# Nanobody side chains at the surface of an NTF2 family protein

A tryptophan on one of the target's strands is the landmark of this site, with CDR1, CDR2 and a framework residue of the starting nanobody all gathered against it. The target is a nuclear transport factor 2 family protein from a Solirubrobacterales bacterium.

Target sequence: MTPEEKVAREFVSTFNRSELDAFVELLDPEVEIHGMRGLKKGPEEARSWATKKPGGVQQTILIEACESAADRVLLEVKREWRWEEDDELAYTDELFWLFGMRNEKVLSWRPFEDPEEARTAFDA

Starting nanobody (VHH): DVQLVESGGGVVQPGGSLRLSCVASGYMSKRVLMGWYRQAPGKEREKVAHIASGGHAMYADSAKGRFTISRDESKNTVYLQMNSLRPEDTAAYYCRALDLSIFEDYWGQGTLVTVSS

Predicted structure:
Amino acid sequence: MTPEEKVAREFVSTFNRSELDAFVELLDPEVEIHGMRGLKKGPEEARSWATKKPGGVQQTILIEACESAADRVLLEVKREWRWEEDDELAYTDELFWLFGMRNEKVLSWRPFEDPEEARTAFDA
Amino acid sequence: DVQLVESGGGVVQPGGSLRLSCVASGYMSKRVLMGWYRQAPGKEREKVAHIASGGHAMYADSAKGRFTISRDESKNTVYLQMNSLRPEDTAAYYCRALDLSIFEDYWGQGTLVTVSS
């Protein structure tokens, strides 16, 4: 397991557990989070991004596959949404999470819904 | 901006049926959870049923076997077919849309259902 892969897996673990101080320690000072809710720059904006959730549901990220090359990591993830009140499964979807790494820290994070777009970005 | 407009409420006798509709206007992503809540006088709002973008439906225990949720994604409309209605189903029924991509939470103004003899 490469250092880059370990950092990506820890990103997911700390995100899932809401361990935000540990989460921020994984981030390059110039990190960019390219989320669907807008671009976030720097560790404190990334903390805010990791904290935010829609009302009454929580998400959990399950890693289904991991591929790394040089300073990049591509995760295939299953995302489960569960109701906070009874922990019942509300929704699941699949995404691809692309990490760019620098000095064993996350420099960029970008989600993809389309596997071909994810592959193209990873191979570029 | 998303607006949700419910319709189809009314007064029915026990054992009767009603079909509620909720039309959503405005932009929502492909990852939307839509559903129905209800609030009886003096009680907290409670989940009734939800349906995901892919059509998977889930029901509260009180609704199972009597209510059916369905969705027409081409019209951004969700329906609640309520059969075998009972006086304890009397409540204001609210449509909710939860956009799981942009984390937006939308509520309708409600439609009243009264079940009485």

Structures and outcomes here are computed rather than measured, and reflect how a model rates each interface. Numbering runs sequentially along each chain, not by an antibody scheme. Every replacement is in the binder, and each mutant is built from and compared with the current lead.

## CDR3 and the target's loops

Replacing I with Y at position 102 is predicted to be beneficial. The isoleucine only grazes target M36 and R37, whereas the tyrosine rests against M36, and neighbouring binder S101 now does too. A broad ring probably covers the flexible methionine better. This mutant becomes the current lead.

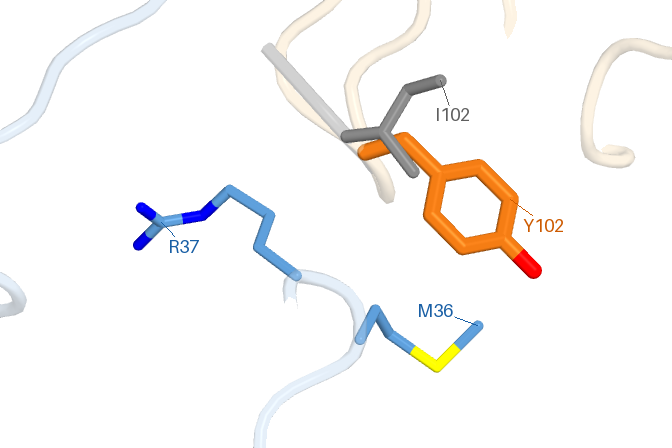
I to Y at position 102 near target M36 and R37, with the old side chain gray, the new one orange and target residues blue. These views use one predicted model apiece and draw its polar contacts as dashes; the text follows the consensus of the predictions, so the two can differ.

Combining L to W at position 33, Y to F at 102 and F to V at 103 is predicted to be neutral. Binder W33 stays on the landmark tryptophan, target W83, and adds packing and a hydrogen bond to the backbone at target A90, while binder F102 keeps M36. The small V103 retains target P54 and W81 but gives up R37, K52 and K53. The nanobody shifts, gaining hydrogen bonds from its CDR3 backbone but losing the salt bridge from its R31 to target D93. Gains and losses may cancel, and the lead is unchanged.

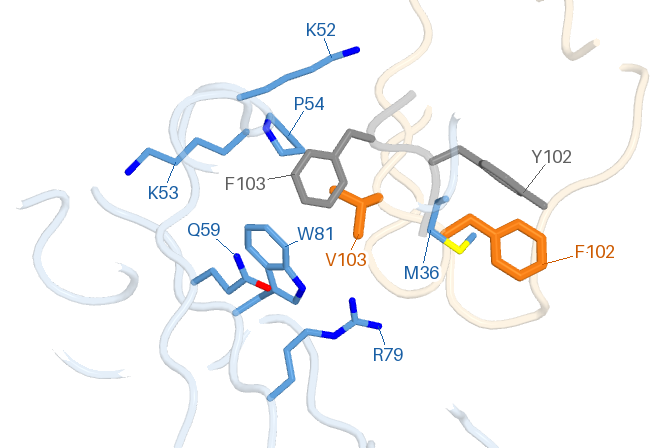
F to V at position 103 and Y to F at 102, with target M36, K52, K53, P54 and W81.

On its own, L to V at position 98 underperforms in silico. Leucine spans target P54 and V57, but valine, a carbon shorter, reaches only P54. Binder R31 also loses its hydrogen bond to the target E94 backbone. The likely lesson is that this hydrophobic patch needs a side chain with reach.

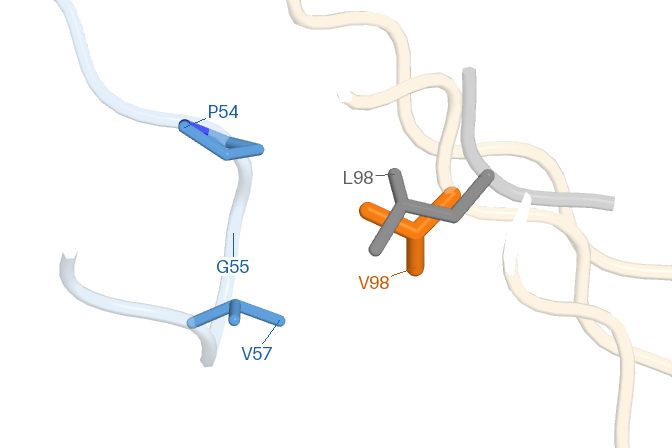
L to V at position 98 beside target P54, G55 and V57.

## CDR1 and CDR2 along the target's strands

A mutant with L to I at position 33, A to Y at 52 and R to F at 96 is predicted to bind far worse. In the lead, binder L33 lies on target W83, binder A52 lies on Y91, and binder R96 donates a hydrogen bond to the G55 backbone. Phenylalanine cannot supply that bond, and tyrosine may crowd the alanine's space, but the mutant cannot be placed reliably enough to check either idea.

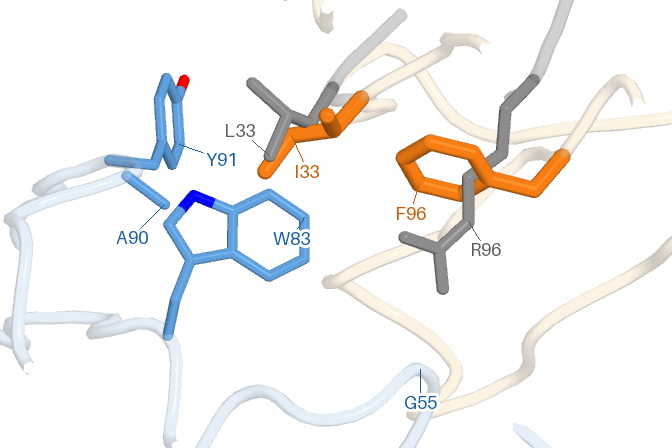
L to I at position 33 and R to F at 96, with target G55, W83, A90 and Y91.

Together, R to S at position 31, L to M at 33 and A to I at 52 are expected to reduce affinity sharply. Binder R31 forms salt bridges with target D93 and E113, which a short, neutral serine cannot replace. Binder M33 adds target A90 and I52 keeps Y91, while binder F103 slips off R37 and K53. Lost charge pairing is a plausible cause, though it is not isolated here.

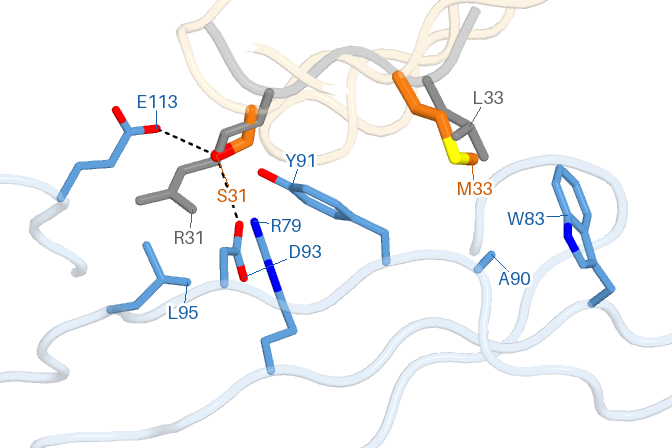
R to S at position 31 and L to M at 33, with target W83, A90, D93 and E113.

With R to K at position 31, A to L at 52 and L to F at 100, predicted binding is about the same, so the lead stays. Lysine preserves the salt bridges to target D93 and E113, the leucine stays on target Y91, and the phenylalanine keeps W81 and Y91. CDR3 trades some contacts, including a new salt bridge from binder E104 to target R37. This suggests that either positive side chain can serve at 31.

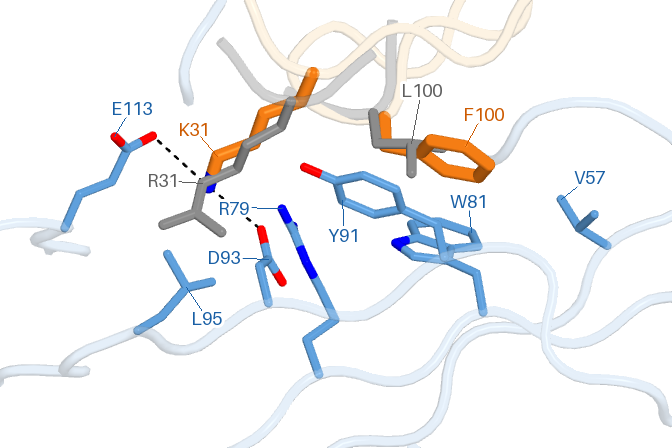
R to K at position 31 and L to F at 100, with target W81, Y91, D93 and E113.

The set of R to V at position 31, S to A at 53 and Y to F at 102 is predicted to diminish binding. Valine leans on target Y91 but leaves D93 and E113 without their binder partner. Position 53 loses only a glancing contact with target Y91, and the ring at 102 stays on M36, so the missing charge again looks the likeliest explanation.

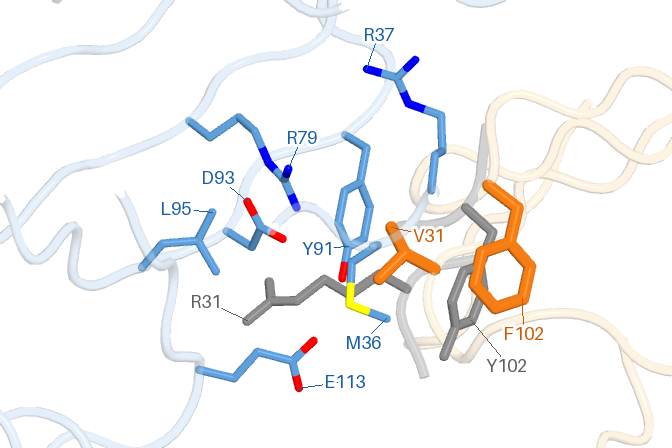
R to V at position 31 and Y to F at 102, with target M36, Y91, D93 and E113.

Changing L to F at position 33, L to V at 98 and Y to M at 102 is predicted to be strongly deleterious. Binder F33 spreads beyond target W83 to V57, A90 and Y91, but V98 lets go of V57, and M102 hardly reaches M36. Extra contact in one place apparently cannot make up for thinner CDR3 packing.

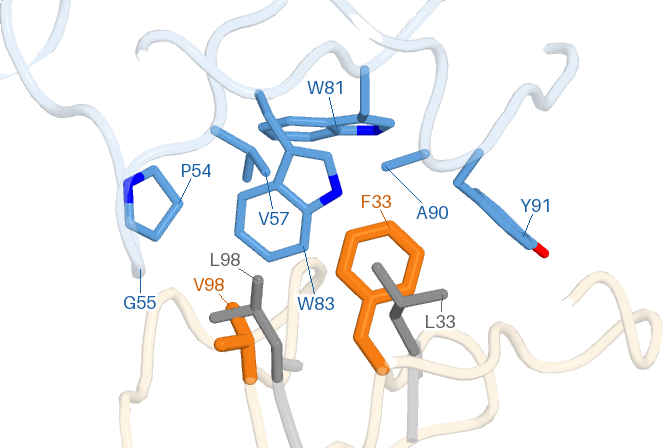
L to F at position 33 and L to V at 98, with target P54, V57, W83 and Y91.

## Around target W81 and Q59

By itself, F to Y at position 103 is predicted to be neutral and is not kept. The ring holds its place among target R37, K52, K53, P54 and W81, and the new hydroxyl hydrogen-bonds to Q59. Binder L100 gains target P54, while binder R31 loses its bond to the E94 backbone. A hydroxyl must shed water to bond at an interface, which may leave little net gain.

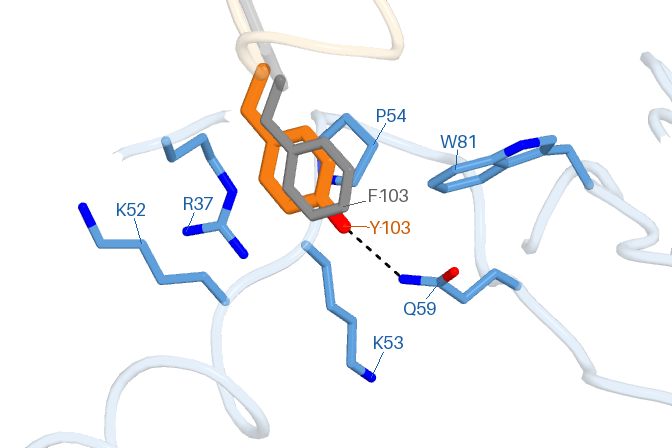
F to Y at position 103 among target R37, K52, K53, P54, Q59 and W81.

When F to Y at position 103 comes with L to I at 33 and M to G at 58, the mutant outperforms the lead in silico. Binder Y103 again bonds to target Q59, and I33 touches Y91 as well as W83, while glycine gives up the methionine's contact with target A90. Since the tyrosine alone makes little difference, the gain presumably needs one or both of its companions. All three carry forward in the new lead.

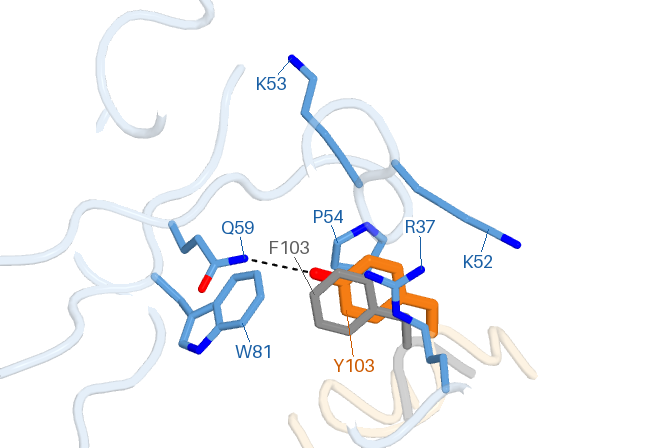
F to Y at position 103 in the combined mutant, with target R37, P54, Q59 and W81.

Introducing V to P at position 32, L to K at 98 and Y to D at 102 is expected to reduce affinity greatly. No dependable bound arrangement emerges, so any explanation is tentative. Charges replace side chains that cover nonpolar target P54, V57 and M36, and proline may distort CDR1, even though binder V32 has no lasting target contact.

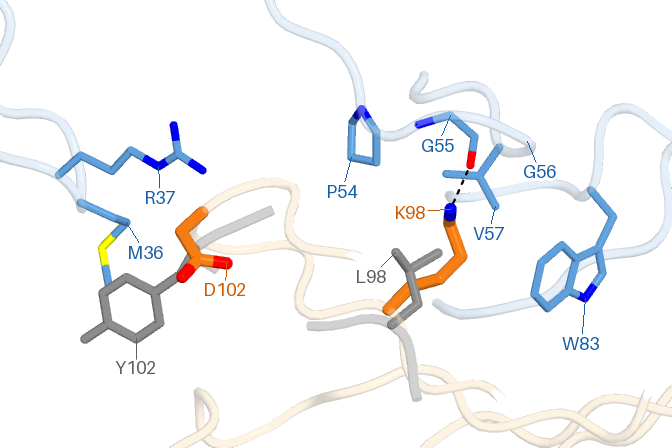
L to K at position 98 and Y to D at 102, with target M36, R37, P54 and V57.

The mutant carrying S to N at position 53, S to T at 101 and Y to H at 103 is predicted to bind worse. Histidine hydrogen-bonds to target R37 but loses K53, W81 and the bond to Q59. Binder N53 loosens from target Y91, while T101 settles onto M36. The smaller ring may fill the site at 103 less well.

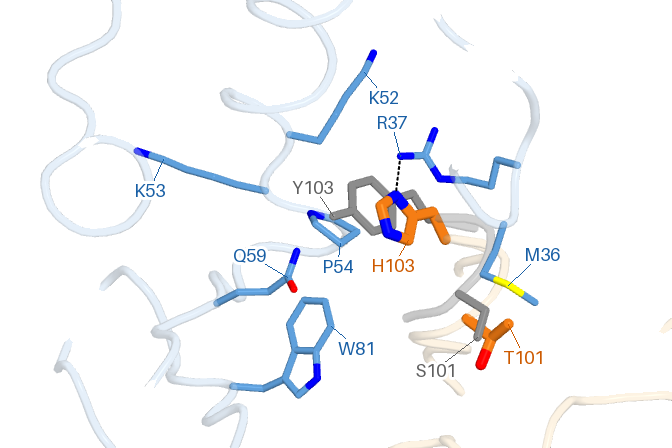
Y to H at position 103 and S to T at 101, with target M36, R37, Q59 and W81.

A large drop in predicted binding follows H to I at position 56, L to F at 100 and Y to V at 103. Neither residue at 56 engages the target consistently. Binder F100 gains a backbone hydrogen bond to target R79 but loses P54, and V103 keeps only P54 and W81. The nanobody also moves, breaking its H50 hydrogen bond to target W83 and its A52 contact with Y91. Valine at 103 appears in an earlier neutral mutant, so its cost probably depends on what accompanies it.

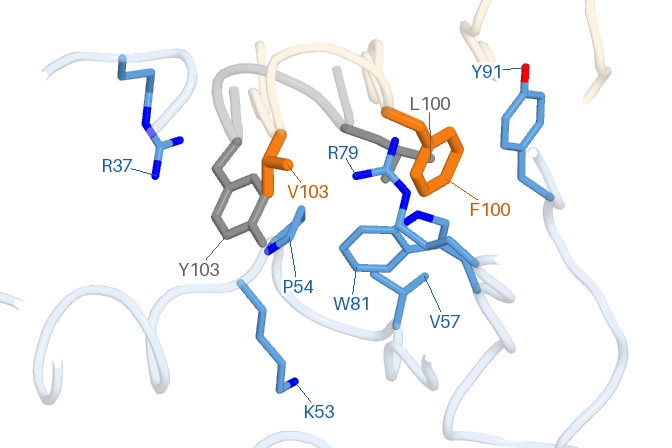
Y to V at position 103 and L to F at 100, with target P54, R79, W81 and Y91.

## CDR1 and the rim of the interface

The single replacement V to T at position 32 is predicted to be deleterious. Neither side chain holds a target contact, and the mutant even gains polar contacts elsewhere, so the interface does not explain the result. The valine may help support the nanobody's own loop.

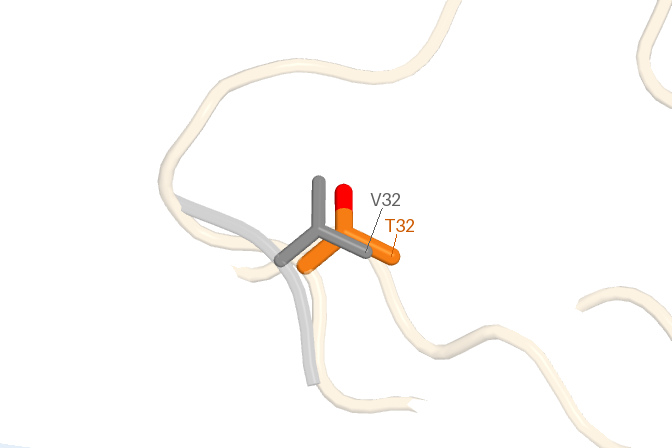
V to T at position 32, with no target residue near enough to be drawn.

With R to Y at position 31, I to V at 33 and Y to T at 103, the design underperforms heavily in silico. Its position on the target is too uncertain to read contacts from. The replacements remove the charge that pairs with target D93 and E113 and shrink the side chains facing W83 and W81, so several anchors may weaken at once.

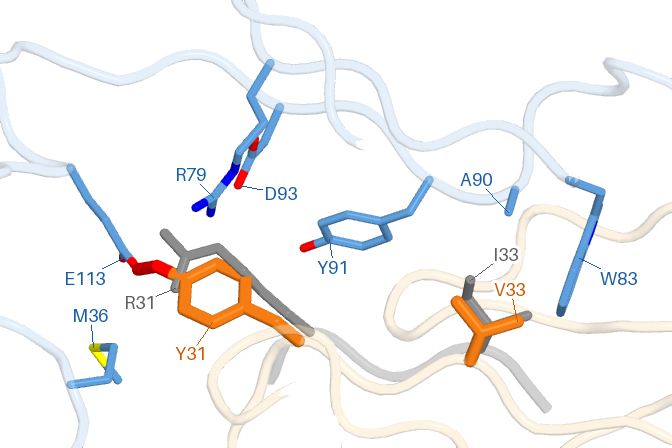
R to Y at position 31 and I to V at 33, with target W83, Y91, D93 and E113.

Making K to Y at position 30, H to L at 56 and S to D at 101 is predicted to boost binding. Unlike the histidine, binder L56 nestles against target L89 and A90. Binder D101 sits against target M36, which the serine only brushes, and Y30 loses the lysine's faint contact with Y91. The new hydrophobic contact is an appealing explanation, but no mutant isolates it. All three enter the current lead.

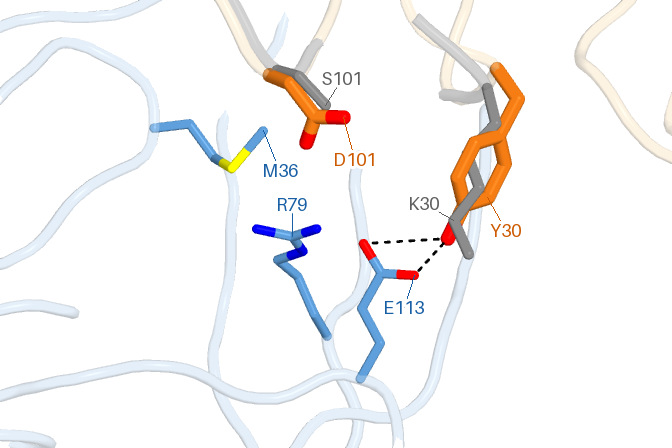
S to D at position 101 and K to Y at 30, with target M36, R79 and E113.

The combination of A to V at position 52, L to H at 56 and L to V at 98 is expected to reduce affinity. Binder V52 keeps target Y91, but H56 abandons L89 and A90, and V98 again falls short of V57. New salt bridges from binder K47 to target D86 and E88 seem unable to offset the lost hydrophobic packing.

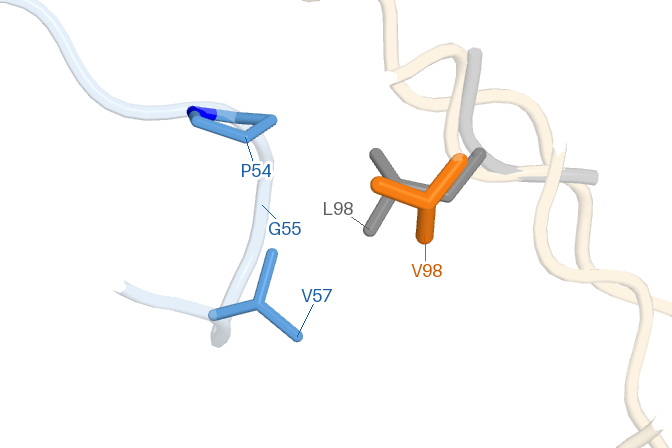
L to V at position 98 in the combined mutant, next to target P54, G55 and V57.

## The interface as a whole

The best design overall carries Y30, I33, L56, G58, D101, Y102 and Y103. It is predicted to bind far better than the starting nanobody, and its interface is modelled with confidence.

Final sequence: DVQLVESGGGVVQPGGSLRLSCVASGYMSYRVIMGWYRQAPGKEREKVAHIASGGLAGYADSAKGRFTISRDESKNTVYLQMNSLRPEDTAAYYCRALDLDYYEDYWGQGTLVTVSS

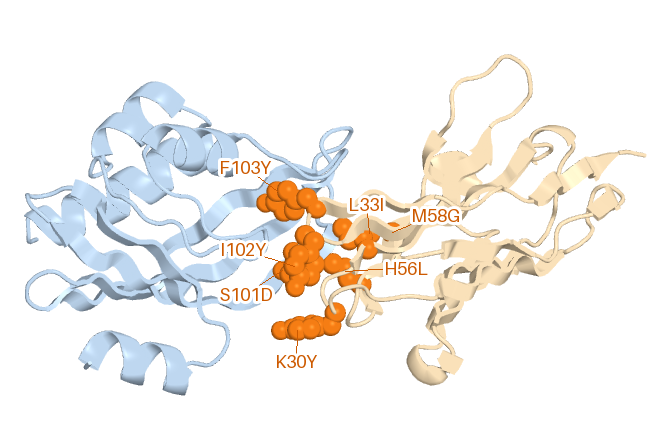
The final complex, with the target pale blue, the binder pale orange and side chains that differ from the start as orange spheres.

The predictions favor a positive side chain at binder position 31 to pair with target D93 and E113, despite the like charge of target R79 nearby. In CDR3 they favor leucine at 98 to span target P54 and V57, a hydrophobic residue at 100 against W81 and Y91, an aromatic ring at 102 over M36, and phenylalanine or tyrosine at 103 between the target's loops and W81.

Target W83 is best served in these models by binder I33, K47 and H50, with binder A52 on neighbouring Y91 and R96 bonding to the target G55 backbone. Leucine at binder position 56 appears to extend the interface to target L89 and A90, although the evidence for both 33 and 56 comes from combined replacements.

The predictions disfavor shortening binder L98 to valine and putting threonine at 32. With less certainty about individual causes, they also argue against removing the charge at 31, placing charges at 98 and 102, and shrinking the ring at 103 without compensating contacts.